# A helical minibinder on a cupin domain

The starting design is an 83-residue minibinder that lays its third and fourth helices, and the loop between them, across the strands of its target, an (S)-ureidoglycine aminohydrolase cupin domain-containing protein.

Target sequence: MSEIQVVEAPGADEIAEAKKWPTWDCEPSKFPWSYSQTETCYVLEGHVTVTPDGSQPVEIKAGQMATFPKGMKCTWEVHTYIKKHYNFE

Starting binder sequence: QSFAEILKNEYGISKSKIKRYSKIINRYDDVVEKDGNKTLIAIIAAILSADYKNDDEFLAVYKIHQKELDKVKLKYLEKLKKQ

Modelled complex:
């Protein structure tokens, strides 16, 4: 039911709001993850593949926003240094 | 309510996971109980909700996020000192 939503070209107002959120960064790595709350992020740098358990991988990269639904279990594969603004609902 | 109670009651984290990883949970008790910092709670709950093969895998994931958790904790403790 719930899917990763990716916005390829977010609007300027959406970007400005996202830039008020805290940042997180990560070196290349691969790790399991589970979303206890819906997260929306804006990726400043990097490239990640997020694969929900039992579903197709989703590529997310710099300039994009993504929303990860509460309850989704997944695997994160960080290909290059990633930095993002993030917000939990 | 305590951080452990929040994790159990609001995030559905099992008592066995809370007991198993209590040393890490307890590092953030004061910040959560004094402020209820939702970002810190959400990150810890996310780490605890994933399924791990063993404690080494859990610790590896925790370490990936530890810098952000400690940054949030430090900022909050500095705010409390000014009250």
């Amino acid at each position: 039911m719930s899917e990763i939503q990716v916005v390829e070209a977010p609007g300027a107002d959406e970007i400005a709001e996202a830039k008020k959120w805290p940042t997180w960064d990560c070196e290349p790595s691969k790790f399991p993850w589970s979303y206890s709350q819906t997260e929306t992020c804006y990726v400043l740098e990097g490239h990640v593949t997020v694969t929900p358990d039992g579903s197709q991988p989703v590529e997310i990269k710099a300039g994009q926003m993504a929303t990860f639904p509460k309850g989704m279990k997944c695997t994160w594969e960080v290909h290059t240094y990633i930095k993002k603004h993030y917000n939990f609902e | 309510q305590s951080f452990a109670e929040i994790l159990k009651n609001e995030y559905g984290i099992s008592k066995s996971k809370i007991k198993r990883y209590s040393k890490i949970i307890n590092r953030y008790d004061d910040v959560v109980e004094k402020d209820g910092n939702k970002t810190l709670i959400a990150i810890i709950a996310a780490i605890l909700s994933a399924d791990y093969k063993n404690d080494d895998e859990f610790l590896a994931v925790y370490k990936i996020h530890q810098k952000e958790l400690d940054k949030v904790k430090l900022k909050y403790l500095e705010k409390l000192k000014k009250q």

The target offers a largely aromatic surface made of W24, F31, W33, Y86 and F88. Binder residues A46, I47, A50, V61 and H65 gather around target W33, while binder I43 rests on target Y86 and F88. Salt bridges join binder D51 to target K73 and binder K67 to target D25.

All structures and binding effects here are computed, not measured. Each variant mutates the incumbent, meaning the best binder so far, and is compared with it.

## The aromatic face and the binder's loop

The first variant, Y11L with H65M, is predicted to weaken binding greatly. In the incumbent, binder Y11 lies against target S36 and Q37, and binder H65 sits among target W24, F31 and W33. Both mutations remove flat rings that may suit these surfaces, but the model cannot place the variant reliably, so neither can be singled out.

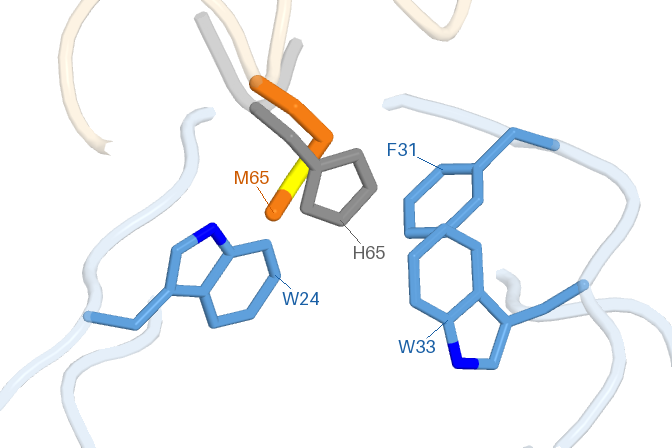
H65M laid onto the incumbent's pose near target W24, F31 and W33, with the old side chain gray, the new one orange and target residues blue. Each close-up shows one of several predicted models, with close polar atoms joined by dashes; the discussion ignores those that don't recur across predictions.

Together, A50F and D51E are computed to be unfavorable. Binder F50 adds target P32 to the alanine's contact with target W33, but binder E51 does not keep the salt bridge to target K73, and binder Y52 leaves target P32. The bulky ring may displace the loop, or the longer acid may fit less well. The starting design stays the incumbent.

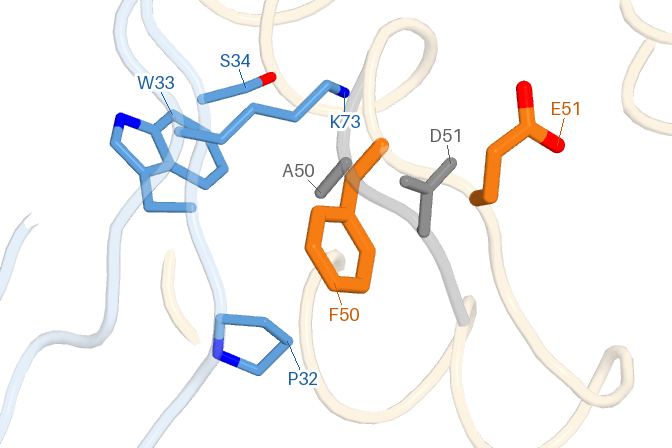
A50F and D51E beside target P32, W33, S34 and K73.

## Helix 3 and the target's W33 to Q37 stretch

A46N is predicted to strengthen binding greatly. The alanine touches only target W33, whereas the asparagine also reaches target S34 and hydrogen-bonds to the backbone and side chain of target S36. Binder Y11 gains a hydrogen bond to target Q37 as well. An amide can both donate and accept hydrogen bonds, which probably suits this spot where a target strand gives way to a loop. This variant becomes the incumbent.

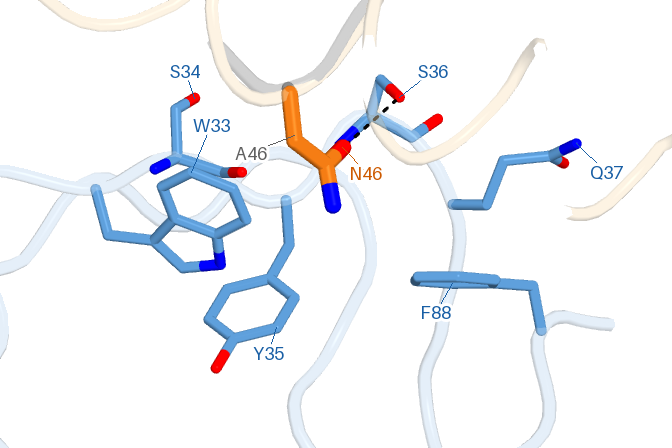
A46N with target W33 through Q37 and F88.

Adding A42L and I47L is predicted to stabilize the complex, and both are carried forward. Binder L42 keeps contact with target F88 and extends to target Q37, which binder Y11 gives up. Binder L47 stays on target W33, and binder V61 gains target F31. A closer hydrophobic fit is plausible, though the share of each leucine is unknown.

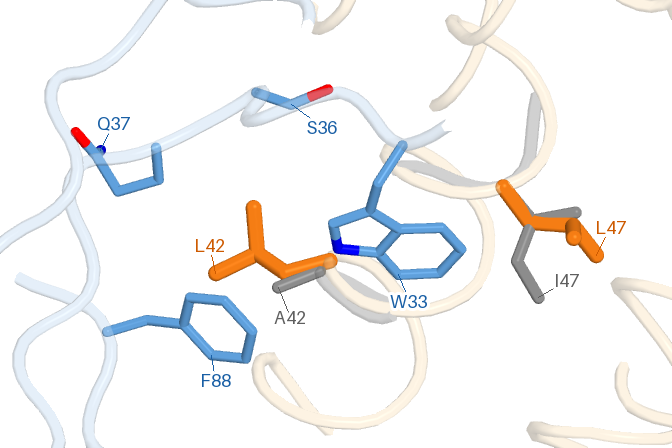
A42L and I47L near target W33, S36, Q37 and F88.

## Around target Y86 and W33

With E68K, the binder is less likely to bind, by the model. The glutamate touches target W24 and Y86 and hydrogen-bonds to the latter, while the lysine only leans on that tyrosine. Binder K71 also loses its hydrogen bonding to target T23. The site seems to want an acceptor for the tyrosine hydroxyl, a role that charged lysine cannot fill, and the glutamate is retained.

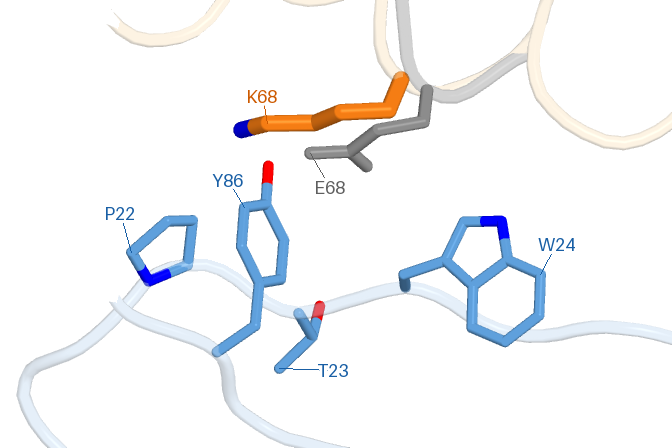
E68K facing target P22, T23, W24 and Y86.

L47V is predicted to destabilize the complex, so the leucine stays. Valine still meets target W33, but binder E68 loses target W24 and binder K71 loses a hydrogen bond to target T23. Being a carbon shorter, valine may let the binder settle differently, with effects that reach helix 4.

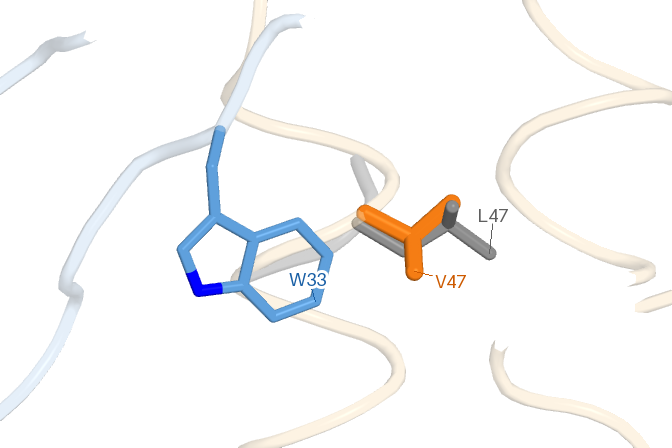
L47V against target W33.

The pair N46W and D51W is computed to be strongly unfavorable and is set aside. It removes the amide that bonds to target S36 and the acid that pairs with target K73. No dependable arrangement of the complex emerges, so crowding by the large indole rings and loss of polar contacts both remain possible causes.

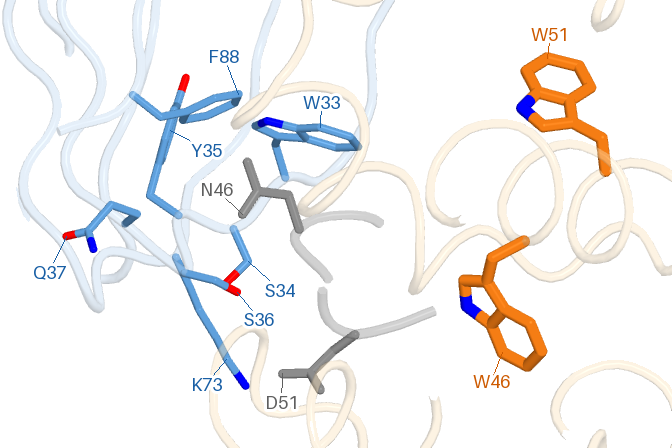
N46W and D51W overlaid on the incumbent's pose, with target W33 through Q37, K73 and F88.

Combining N46T with L47W makes binding far less likely, by the model, and the incumbent stands. The variant's position on the target is again uncertain. Threonine may be too short to reproduce the asparagine's bonds to target S36, and tryptophan may be too large for the leucine's place on target W33.

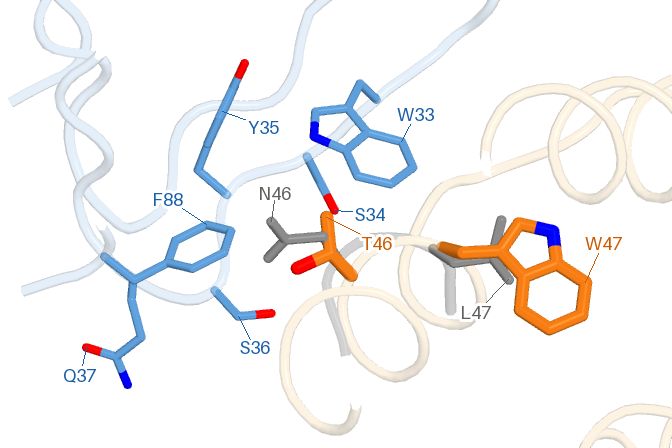
N46T and L47W near target W33 through Q37 and F88.

## The binder's loop and helix 4

A50V with V72I is computed to be favorable, and both enter the incumbent. Binder V50 covers target P32 and W33, as the alanine does by this stage, but offers more nonpolar surface. Binder V72 only grazes target Y86, and the isoleucine has no lasting partner. Fuller packing by V50 is a reasonable guess, though the mutations are not tested apart. The predicted gain comes even though binder D51 loses its salt bridge to target K73 and binder Y52 and E57 leave target P32.

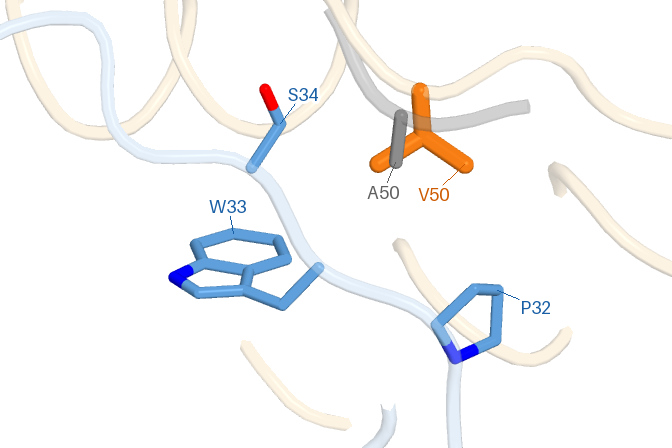
A50V beside target P32, W33 and S34.

K67Q and E68Q leave predicted binding about the same, and neither is adopted. Binder Q67 gives up the salt bridge and merely brushes target D25. Binder Q68 preserves the glutamate's contacts, including the hydrogen bond to target Y86, which suggests that accepting this bond matters more than carrying a charge. New hydrogen bonds from the backbone of binder I64 to target W24, and from binder K71 to target T23, may offset the lost salt bridge.

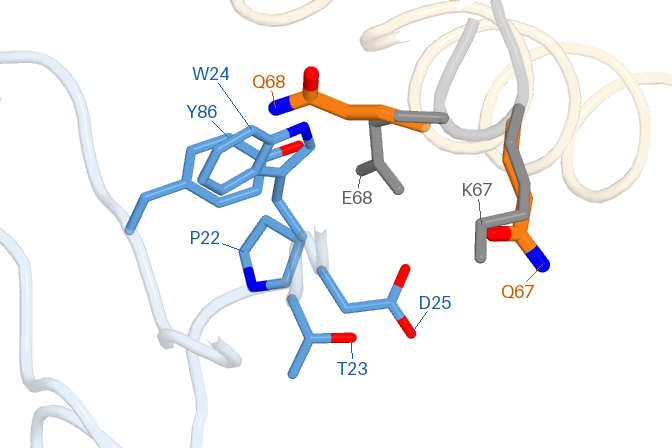
K67Q and E68Q with target P22 through D25 and Y86.

Pairing L42A with E68Q is computed to be roughly neutral, leaving the incumbent in place. The glutamine again stands in for the glutamate. Binder A42 keeps target F88 but yields target Q37 to binder Y11, and binder N46 loses its bond to the side chain of target S36. These exchanges may balance, so a large residue at binder position 42 appears optional here.

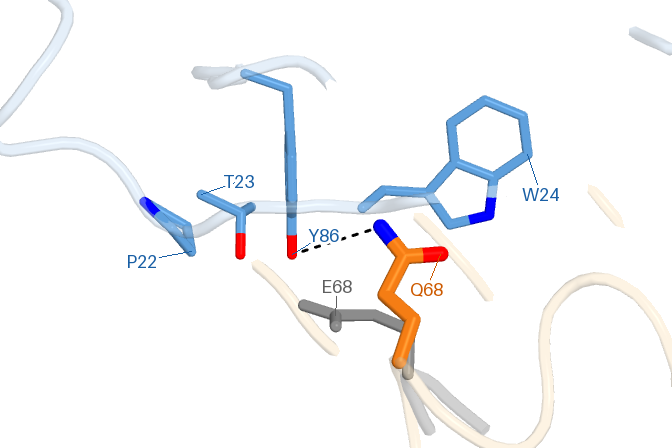
E68Q near target P22, T23, W24 and Y86.

## Along the target's P32 to S36 stretch

N46D with E57R is predicted to destabilize the complex severely and is not kept. The model finds no trustworthy placement for it. Aspartate resembles asparagine in shape, but brings a charge and no side-chain donor to target S36. E57R reverses a charge at a position that only skims target P32. Either change could be responsible.

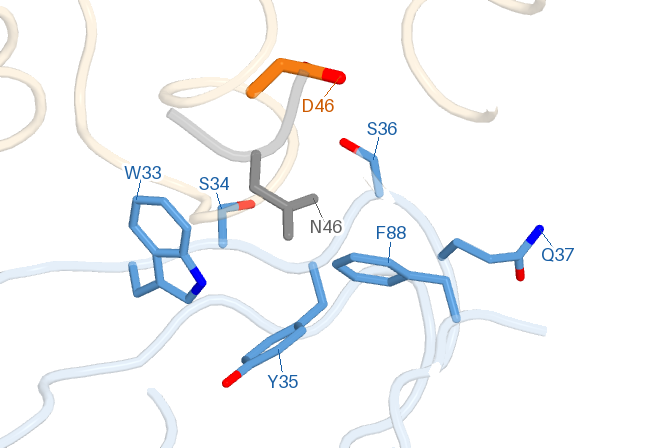
N46D superimposed on the incumbent's pose, with target W33 through Q37 and F88.

For I43L with N46T, the prediction is much weaker binding, and both are dropped. Binder L43 touches target F88 just as the isoleucine does. Binder T46, however, retains only target W33, losing target S34 and Y35 and all hydrogen bonding to target S36. That loss is the likelier cause, although I43L may contribute. Renewed contacts of binder D51 with target K73, and of binder Y52 and E57 with target P32, do not compensate.

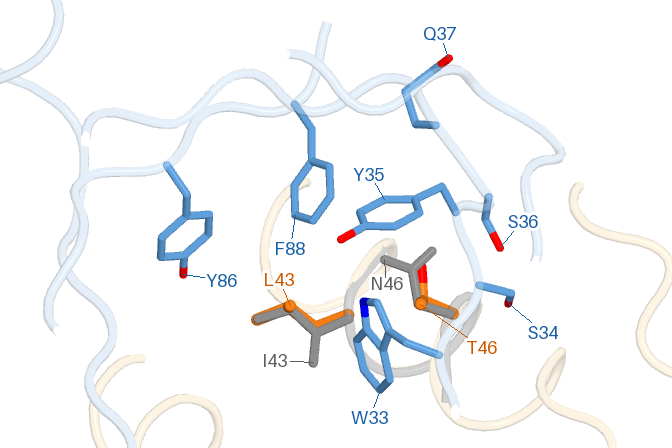
I43L and N46T among target W33 through Q37, Y86 and F88.

A variant carrying E57R and K71G is much less likely to bind, by the model, so the incumbent holds. Glycine removes the side chain that bonds to the backbone of target T23, and it tends to loosen helices. Arginine puts a positive charge in the neighborhood of target P32 and K73. Without a reliable modelled complex, the contacts cannot distinguish these explanations.

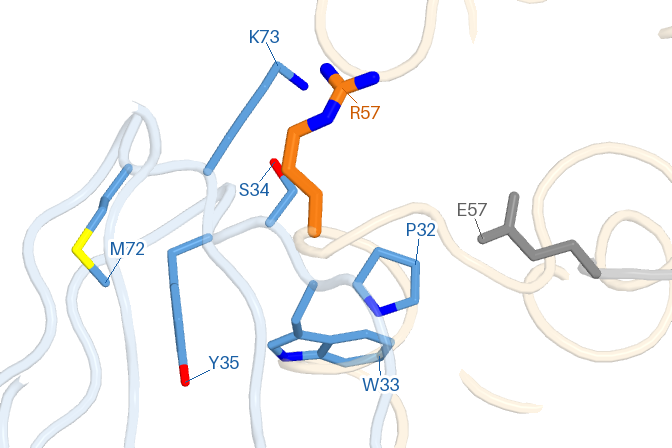
E57R placed on the incumbent's pose, with target P32 through Y35, M72 and K73.

## Helices 3 and 4 over the target's rings

L47F with K67M is predicted to weaken binding and is not carried forward. Binder F47 still lies on target W33 and finds no new partner, while binder M67 loses the salt bridge to target D25. Since the variant containing K67Q tolerates losing that bridge, the rigid ring may be a poor fit, but methionine's part cannot be excluded.

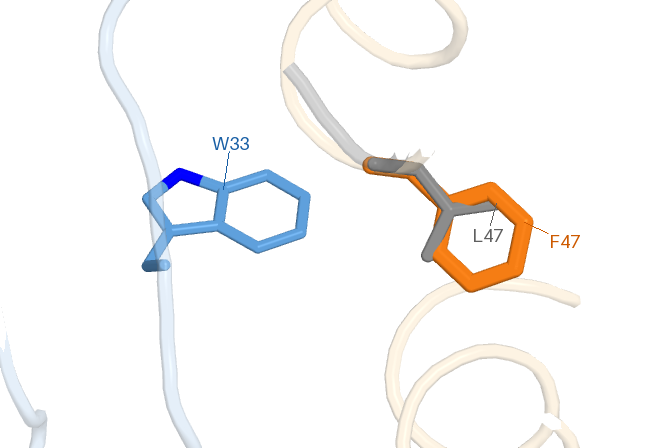
L47F next to target W33.

I43Y and H65W are together computed to be unfavorable. Binder Y43 adds target W33 and Y86 to its contact with target F88, and binder W65 keeps the histidine's partners, target W24, F31 and W33. Binder E68, meanwhile, no longer packs against target Y86. The larger rings may crowd their neighbors, so touching more of the target need not mean fitting it better.

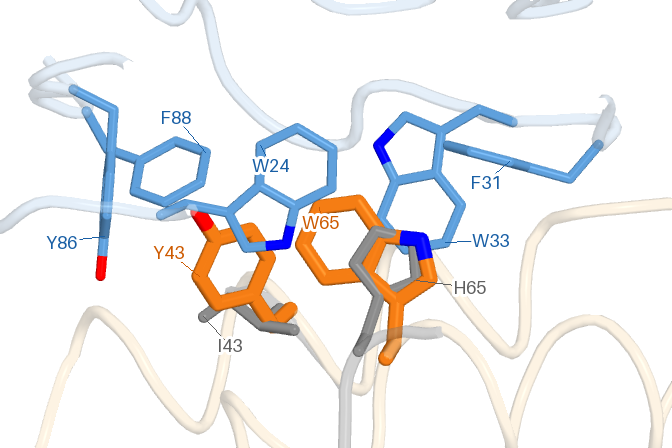
I43Y and H65W among target W24, F31, W33, Y86 and F88.

## The interface as a whole

The best design overall carries A42L, A46N, I47L, A50V and V72I. It is predicted to bind far more strongly than the start, and its interface is modelled with confidence.

Final binder sequence: QSFAEILKNEYGISKSKIKRYSKIINRYDDVVEKDGNKTLILIIANLLSVDYKNDDEFLAVYKIHQKELDKIKLKYLEKLKKQ

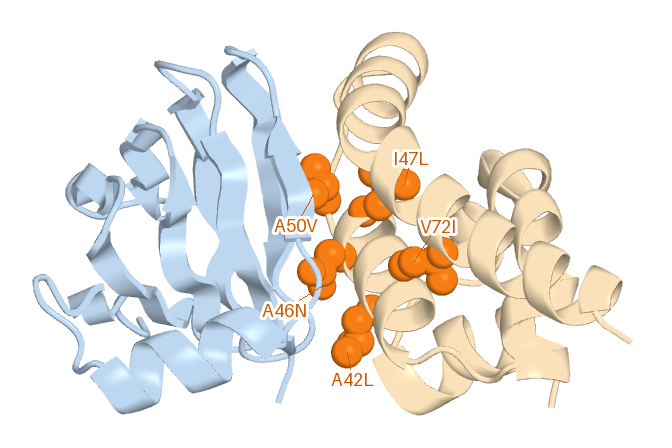
The whole final complex, with the target pale blue, the binder pale orange and side chains that differ from the start as orange spheres.

The predictions favor a binder that covers the target's aromatic face with moderately sized side chains and forms hydrogen bonds along its edges. The clearest preference is asparagine at binder position 46, bonding to target S36. Over target W33, they favor leucine at binder position 47 and, less certainly, valine at 50. Binder I43, V61, I64 and H65 complete the packing, though none is tested alone. Binder position 68 does best with an acceptor for target Y86, either glutamate or glutamine. Leucine at binder position 42 and the salt bridges to target K73 and D25 appear dispensable.

The predictions argue directly against valine at binder position 47 and lysine at 68. On evidence from paired mutations only, they also discourage replacing binder N46, removing the rings at 11 and 65, introducing arginine at 57 or glycine at 71, and putting large aromatics at 43, 47, 50, 51 or 65.